# Designing a minibinder against LolA

The binder covers a surface of LolA made of beta strands, neighbouring helices and loops that carry exposed hydrophobic side chains. LolA is the outer membrane lipoprotein carrier protein of Gammaproteobacteria, and the binder is a helical minibinder of 75 residues.

Target sequence: MAALSLALLAMSLAKPAPCGQFEQQKMLPGLSKPLVSPGRYGLRDGALVWHSLSPFESTLIIKGSGLYQQLPGQEPVQLASADNPLVASLASLLPAVIQGDQAALETHFVVSQEAAGLRLVPKDALLKAALEAIDVEGQPPALIRMLEPQGGQTLIQLTPGTCQ

Starting binder: SSSSSSSSKEKPRLWQLFFFFPELFKERPDSKALIALFRAFKEYFGDDVPPEEIFDFFRRRFGDVDPLRDELLRD

Backbone model:
């Protein structure tokens, strides 16, 4: 019966935090400095809200119908439609990683366990043209590294926190 | 109301699209969009990256941008 008490505690401690802070870096081949964008993220009503503070304050809203952008003081506008299969694939990525939803990731990626975490390799040709591989480190996820075929890289550091 | 110029609305829109989903730039953006994105890069980097370096990156990424050089490098 002591094992049941430990299992209940472990289940309580294992719940992933769906909100937090991020720092996103994009390293572009041929530029001497990276692009860096800090912000906050959160899951709300089935959408991932990705609020960037700089270089331009803006909110990316990622949901099943597509990608939406809301600038300060303006109405949200559709940035891209999930009718485009590439948009649907890319839009599913961040929410699935943050939620630890491996089944959702496996829709578009081959997922393998590596020493440092998960490696995601795109399944289809359109997605392969956009992404060579994605590495996800930490539990809950703390670092996402996206490798582009032309040598670009994106690093996203996640720090789980409160939803606010 | 914020009656923004087209470049002020285009900078945040194109920045986010390029920053998150550069492969969705399947075709070269038109001249107005290229100018807006370039200005976003200039504003972000300030003095840390010279505009000529940004221009060379744009030339490699988007193809021949030489006809826009004076517009892109204008302060």
């Amino acid at each position: 019966m002591a094992a049941l008490s430990l299992a209940l505690l472990a289940m309580s401690l294992a719940k992933p935090a769906p909100c937090g802070q991020f720092e996103q870096q994009k390293m572009l081949p041929g530029l001497s400095k990276p692009l860096v964008s800090p912000g906050r993220y959160g899951l709300r009503d089935g959408a991932l809200v990705w609020h960037s503070l700089s270089p331009f304050e803006s909110t990316l809203i990622i949901k099943g119908s597509g990608l939406y952008q809301q600038l300060p003081g303006q109405e949200p506008v559709q940035l891209a439609s999930a009718d485009n299969p590439l948009v649907a694939s890319l839009a599913s990525l961040l929410p699935a990683v943050i939620q630890g939803d491996q089944a959702a990731l496996e829709t578009h990626f081959v997922v393998s366990q590596e020493a440092a975490g998960l490696r995601l390799v795109p399944k289809d040709a359109l997605l392969k043209a956009a992404l060579e591989a994605i590495d996800v480190e930490g539990q809950p996820p703390a670092l996402i590294r996206m490798l582009e075929p032309q040598g670009g890289q994106t690093l996203i550091q996640l720090t789980p926190g409160t939803c606010q | 109301s914020s009656s923004s110029s087209s470049s002020s609305k285009e900078k945040p829109r194109l920045w986010q699209l390029f920053f998150f989903f550069p492969e969705l730039f399947k075709e070269r953006p038109d001249s107005k969009a290229l100018i807006a994105l370039f200005r976003a890069f200039k504003e972000y980097f300030g003095d840390d990256v010279p505009p000529e370096e940004i221009f060379d990156f744009f030339r490699r990424r988007f193809g021949d941008v030489d006809p826009l050089r004076d517009e892109l490098l204008r302060d």

All structures and binding effects here are computed predictions, not laboratory measurements. Each round makes swaps in the incumbent, the best binder so far, and they carry forward only where stated.

## The first helix and the target's strands

Q: What does F19→D/L24→Q do? Binder F19 lies against target Q24, K26, L35 and S37, and binder L24 touches target V87.

A: Predicted affinity is lower. The aspartate forms a salt bridge with target K26, the glutamine finds no lasting partner, and the binder shifts. The charge pair apparently cannot replace the lost packing.

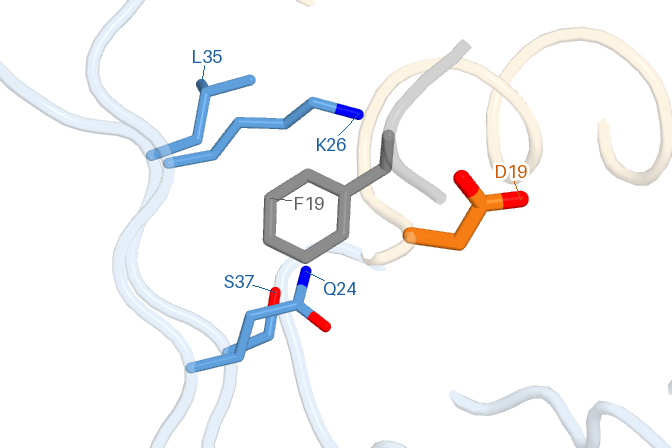
F19→D beside target Q24, K26, L35 and S37, with the old side chain gray, the new orange and target residues blue. The close-ups each come from a single predicted structure, whose polar contacts are dashed; the text counts only contacts that most of the models share.

Q: How does R13→S/W15→F fare? Binder R13 grazes target Q69, while the tryptophan rests on target L35, P55 and F56.

A: The modelled interaction gets weaker. Serine hydrogen-bonds to target Q69 and phenylalanine keeps the tryptophan's partners, so the local contacts leave the decline unexplained.

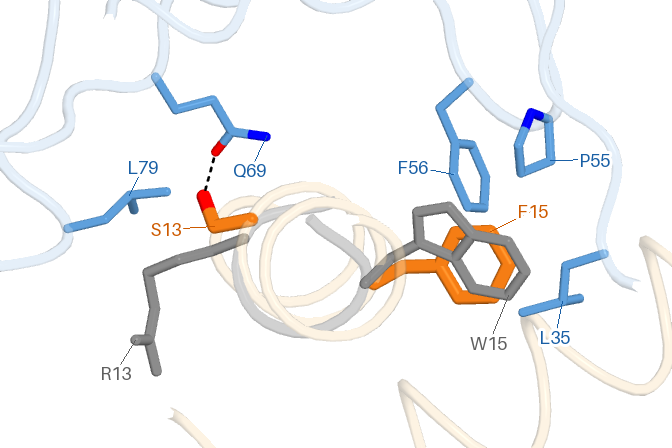
R13→S/W15→F with target L35, P55, F56 and Q69.

Q: What about K9→V/P22→K/E43→Q? The lysine brushes target Q74, the loop proline grazes target K26 and E148, and the glutamate leans on target F56.

A: Predicted affinity is about the same. Binder K22 gains target L28 and a salt bridge to target E148, glutamine keeps target F56, and valine has no stable partner. The added contacts bring no evident net benefit.

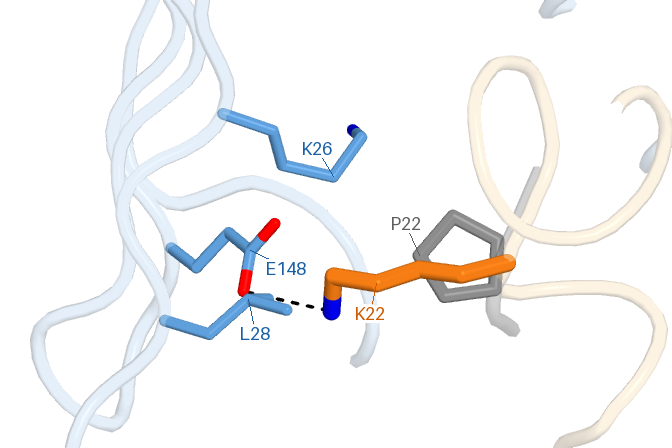
P22→K with target K26, L28 and E148.

## The helices along the target's loops

Q: What follows from F41→V/Y44→W in the second helix? The phenylalanine meets target L28, L31 and L35. The tyrosine covers target L35 and P55 and hydrogen-bonds to the backbone of target V36.

A: The pair is expected to reduce affinity sharply. Valine scarcely reaches target L35, and tryptophan keeps the packing without the hydrogen bond. Uncovering the leucine cluster is a plausible cause.

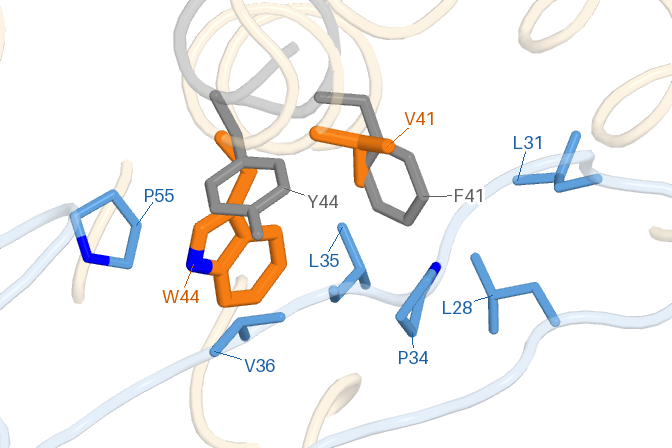
F41→V/Y44→W with target L28, L31, L35, V36 and P55.

Q: And P22→F/Y44→F/E53→P? Besides the lightly engaged proline and that tyrosine, this replaces a third-helix glutamate that touches target L31 and hydrogen-bonds to target S32.

A: Predicted affinity is far lower. The binder cannot be placed reliably, so its contacts are unknown, though proline may disrupt the helix.

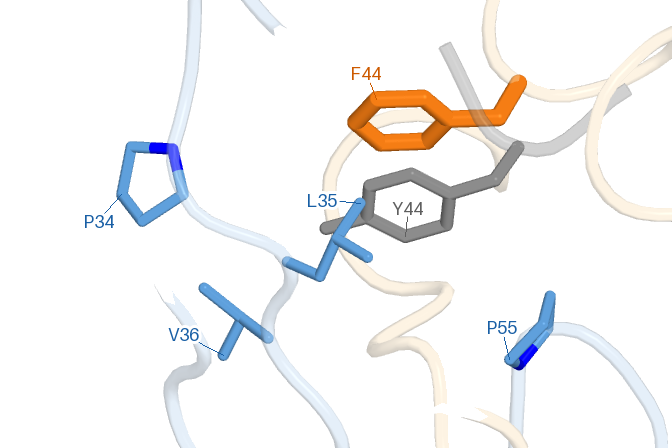
Y44→F with target P34, L35, V36 and P55.

Q: What happens with L24→S/Y44→R, replacing the leucine on target V87 and the tyrosine on target L35, V36 and P55?

A: The modelled interaction gets much weaker. Serine only skims target A129, A130 and E148, and arginine retains just target P55. A positive charge may suit this largely nonpolar patch poorly.

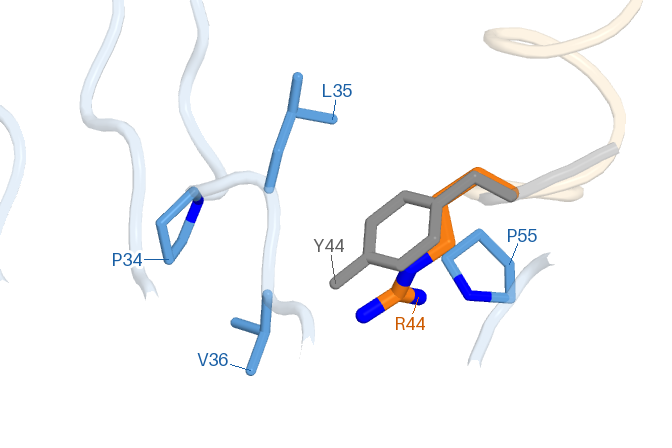
Y44→R with target P34, L35, V36 and P55.

Q: How does W15→F/F19→T/Y44→V compare? All three original rings touch target L35, and binder F19 also meets target Q24, K26 and S37.

A: Predicted affinity holds roughly steady. Phenylalanine keeps the tryptophan's partners, binder T19 makes a backbone hydrogen bond with target Q24, and valine touches target P55 and F56. Positions 19 and 44 seem able to do without rings.

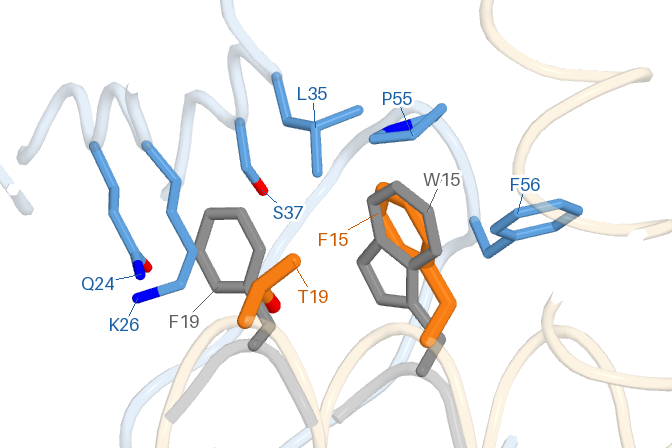
W15→F/F19→T with target Q24, K26, L35, P55 and F56.

Q: What does K11→P/F19→M/P22→L bring? The lysine touches target F56, while the phenylalanine and, faintly, the proline meet target K26 and its surroundings.

A: Little change in affinity is expected. Binder P11 touches target F56 and L71, methionine covers target Q24, K26 and L35, and leucine stays unengaged. Methionine appears to be an adequate stand-in for the ring.

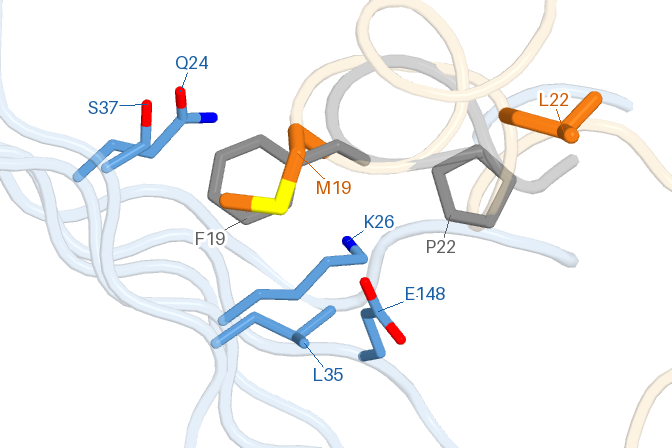
F19→M/P22→L with target Q24, K26, L35 and E148.

Q: What comes of Q16→E/F21→M/F57→K? The glutamine hydrogen-bonds to target S58 and Q69. Binder F21 contacts target L67 and L90, and binder F57 contacts target L28 and L31.

A: Predicted affinity falls steeply, and no dependable pose emerges. Charging a hydrogen-bonding site or putting lysine against leucines could each be costly.

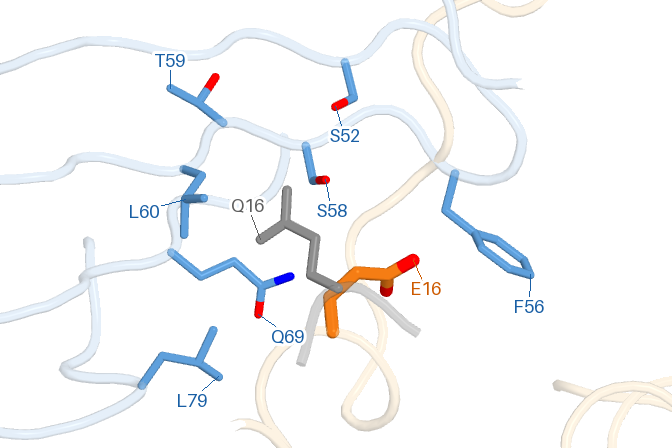
Q16→E, laid onto the earlier design's pose, with target S58, L60 and Q69.

Q: What about A40→G/E43→D/Y44→G? The alanine and glutamate touch target F56, next to the tyrosine's site on target L35 and P55.

A: The modelled interaction is essentially unchanged. Aspartate keeps target F56, while the glycines hardly reach the target. These second-helix contacts may be dispensable, or offset by gains such as a hydrogen bond from binder K9 to target Q74.

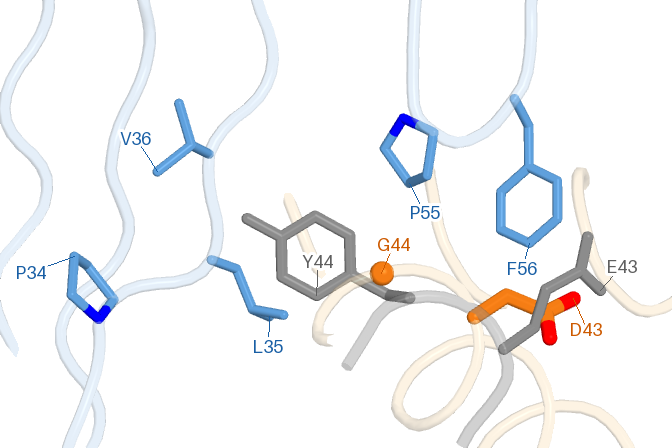
E43→D/Y44→G with target L35, V36, P55 and F56.

Q: How does Y44→R/D48→K fare? The tyrosine sits on target L35 and P55, and the loop aspartate grazes target K33.

A: Predicted affinity is much lower, with no trustworthy placement. Added positive charge near target K33 may be repelled.

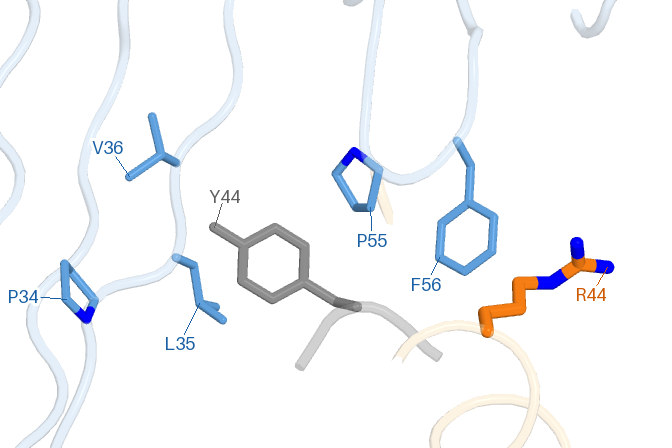
Y44→R, laid onto the earlier design's pose, with target L35, V36, P55 and F56.

Q: And E23→K/Y44→R, which pairs the same tyrosine swap with one at a loop glutamate touching target A130?

A: This too is expected to reduce affinity greatly, and the pose is uncertain. Since valine and glycine are tolerated at binder position 44, gaining arginine looks more harmful than losing tyrosine, although it is never tested alone.

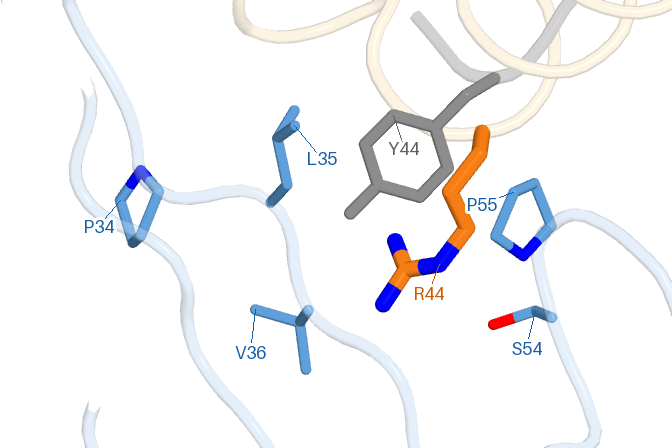
Y44→R with target P34, L35, V36 and P55.

## The first helix and its neighbours

Q: What does F18→K/P22→Q/E23→Q do? The ring rests on target L28, the proline skims target K26 and E148, and the glutamate touches target A130.

A: The modelled interaction gets far weaker. The binder shifts, lysine lands on target L79, and neither glutamine holds a contact. Binder W15 also loses target L35 and P55, suggesting that the replaced residues help seat the helix.

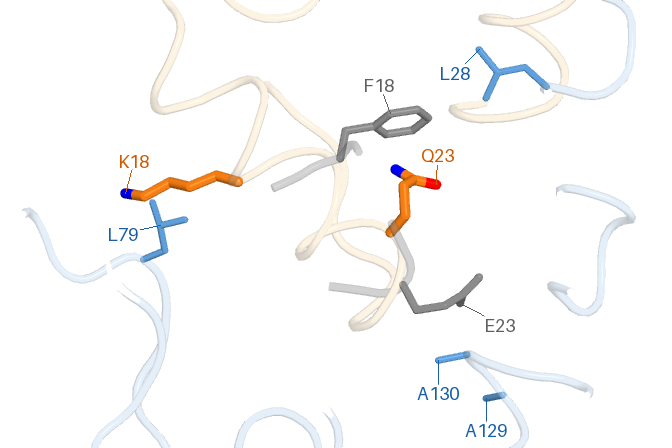
F18→K/E23→Q with target L28, L79, A129 and A130.

Q: What follows from F18→S/E43→L, at residues touching target L28 and F56 respectively?

A: A large drop in affinity is predicted. Serine merely brushes target K26, and leucine has no lasting contact. The lost packing against target L28, shared with the previous round, is a likely contributor.

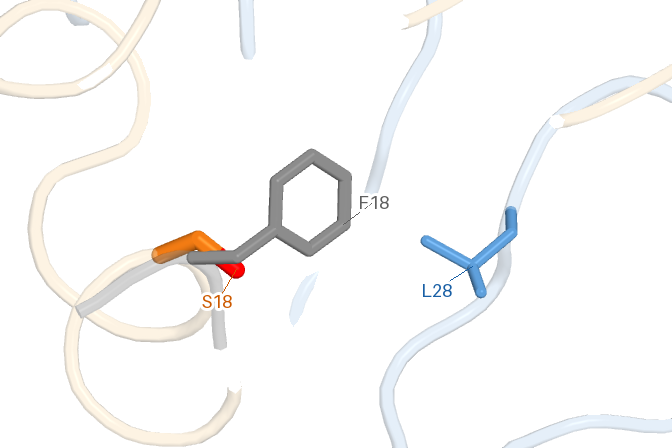
F18→S with target L28.

Q: How does P12→A/F19→T/R61→K compare? The proline touches target F56, the ring spans target Q24, K26, L35 and S37, and the third-helix arginine has no stable partner.

A: Predicted affinity is higher, and this design becomes the incumbent. Alanine keeps target F56, binder T19 touches target L35 and makes a backbone hydrogen bond with target Q24, and lysine stays free. Binder Q16 gains a hydrogen bond to target S52. Alanine's helix preference and threonine's smaller size may help the first helix settle, but no swap is isolated.

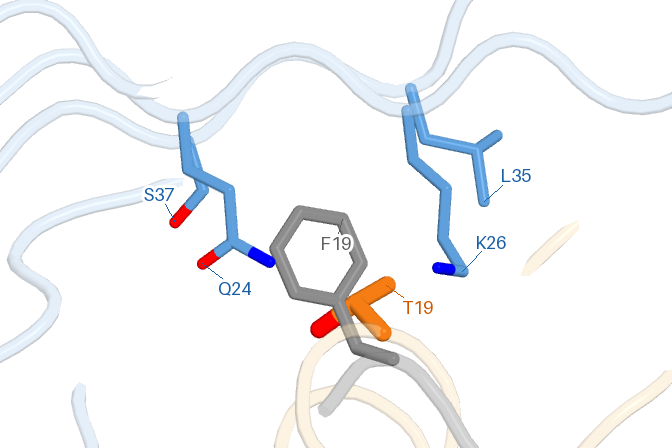
F19→T with target Q24, K26, L35 and S37.

Q: What happens with Q16→I/E23→D/E43→D? The glutamine hydrogen-bonds to target S52, S58 and Q69. Binder E23 touches target L86 and A130, and binder E43 touches target F56.

A: The modelled interaction gets weaker. Isoleucine sits loosely, binder D23 keeps only target A130, and binder D43 disengages. Isoleucine's side chain cannot hydrogen-bond, which probably contributes.

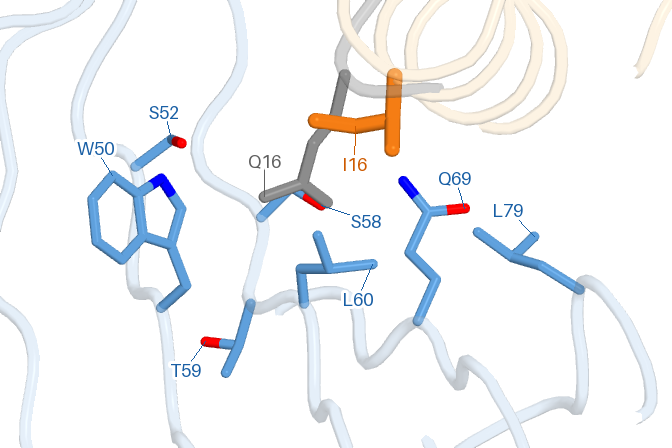
Q16→I with target S52, S58, L60 and Q69.

## The strand face and the third helix

Q: What does F20→L/F57→A bring? The first ring contacts target W50, L60, I62 and L94, and the second target L28 and L31.

A: The pair is expected to enhance affinity and joins the incumbent. Leucine meets target Q24, W50 and L94, and alanine meets target G30 and L31. New hydrogen bonds link binder W15 to target S37 and binder T19 to target Q24. Smaller nonpolar side chains may allow a closer fit.

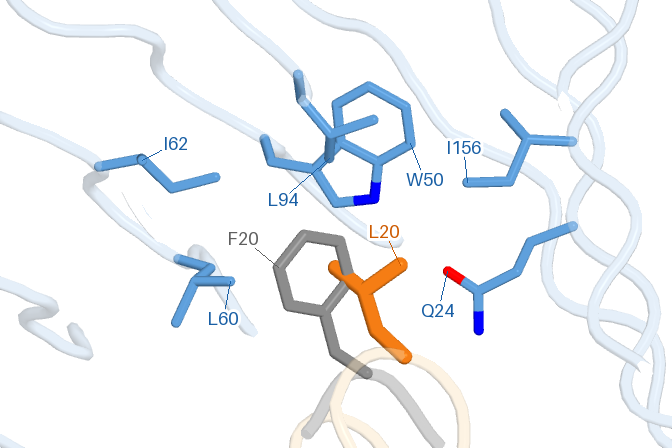
F20→L with target Q24, W50, L60, I62 and L94.

Q: What about F18→L/E53→H/I54→V? The ring touches target L28, the glutamate contacts target L31 and hydrogen-bonds to target S32, and the isoleucine grazes target L31.

A: Predicted affinity is far lower. Leucine holds no contact, while histidine and valine only skim target L31. Losing both the ring's packing and the glutamate's hydrogen bonds probably loosens the hold on this target loop.

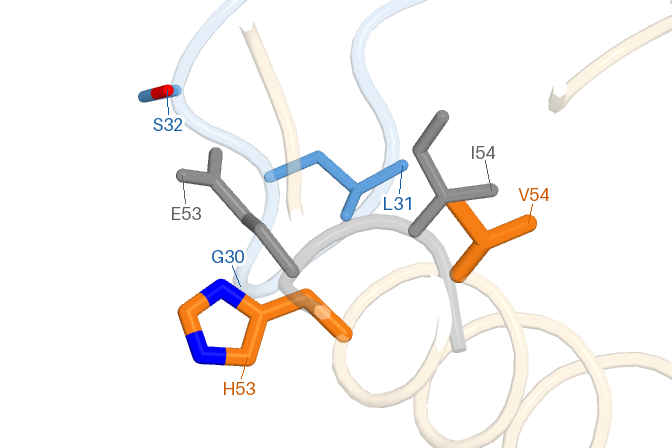
E53→H/I54→V with target G30, L31 and S32.

Q: How does L20→F/E43→R/K61→R fare? The leucine contacts target Q24, W50 and L94, the glutamate touches target F56, and the lysine now forms a salt bridge with target E148.

A: The modelled interaction gets much weaker. Phenylalanine adds target L60, but binder R43 hardly reaches target F56, the salt bridge disappears, and binder W15 and Q16 lose hydrogen bonds to target S37 and W50. The bulkier ring may undo the close fit, though either arginine could share responsibility.

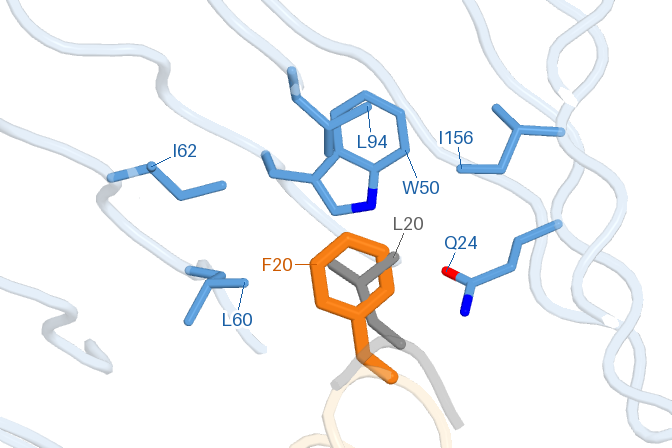
L20→F with target Q24, W50, L60 and L94.

## The whole interface

The best design carries P12→A/F19→T/F20→L/F57→A/R61→K. Its predicted affinity is far higher than the starting binder's, and its interface is modelled with confidence.

Final binder: SSSSSSSSKEKARLWQLFTLFPELFKERPDSKALIALFRAFKEYFGDDVPPEEIFDAFRRKFGDVDPLRDELLRD

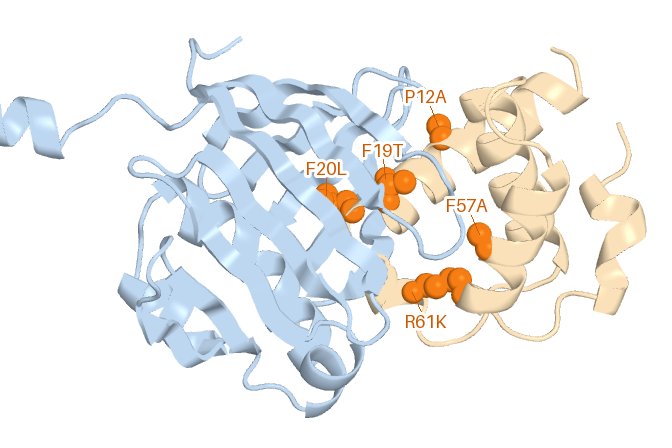
The final complex, with the target pale blue, the binder pale orange and side chains that differ from the start as orange spheres.

The predictions favor aromatic cover for the target's hydrophobic loops: binder F18 on target L28, binder F41 on target L28, L31 and L35, and binder W15 on target L35, P55 and F56. They also favor polar anchors, with binder Q16 bonding to target S52, S58 and Q69, and binder E53 to target S32.

Elsewhere, modest side chains are preferred: alanine at binder positions 12 and 57, threonine at 19 and leucine at 20. Lysine at 61 can then pair with target E148.

Because swaps always come in groups, these preferences are inferences. They argue against replacing binder Q16, F18 or E53, shrinking F41, or placing aspartate at 19, arginine at 44 or lysine at 57.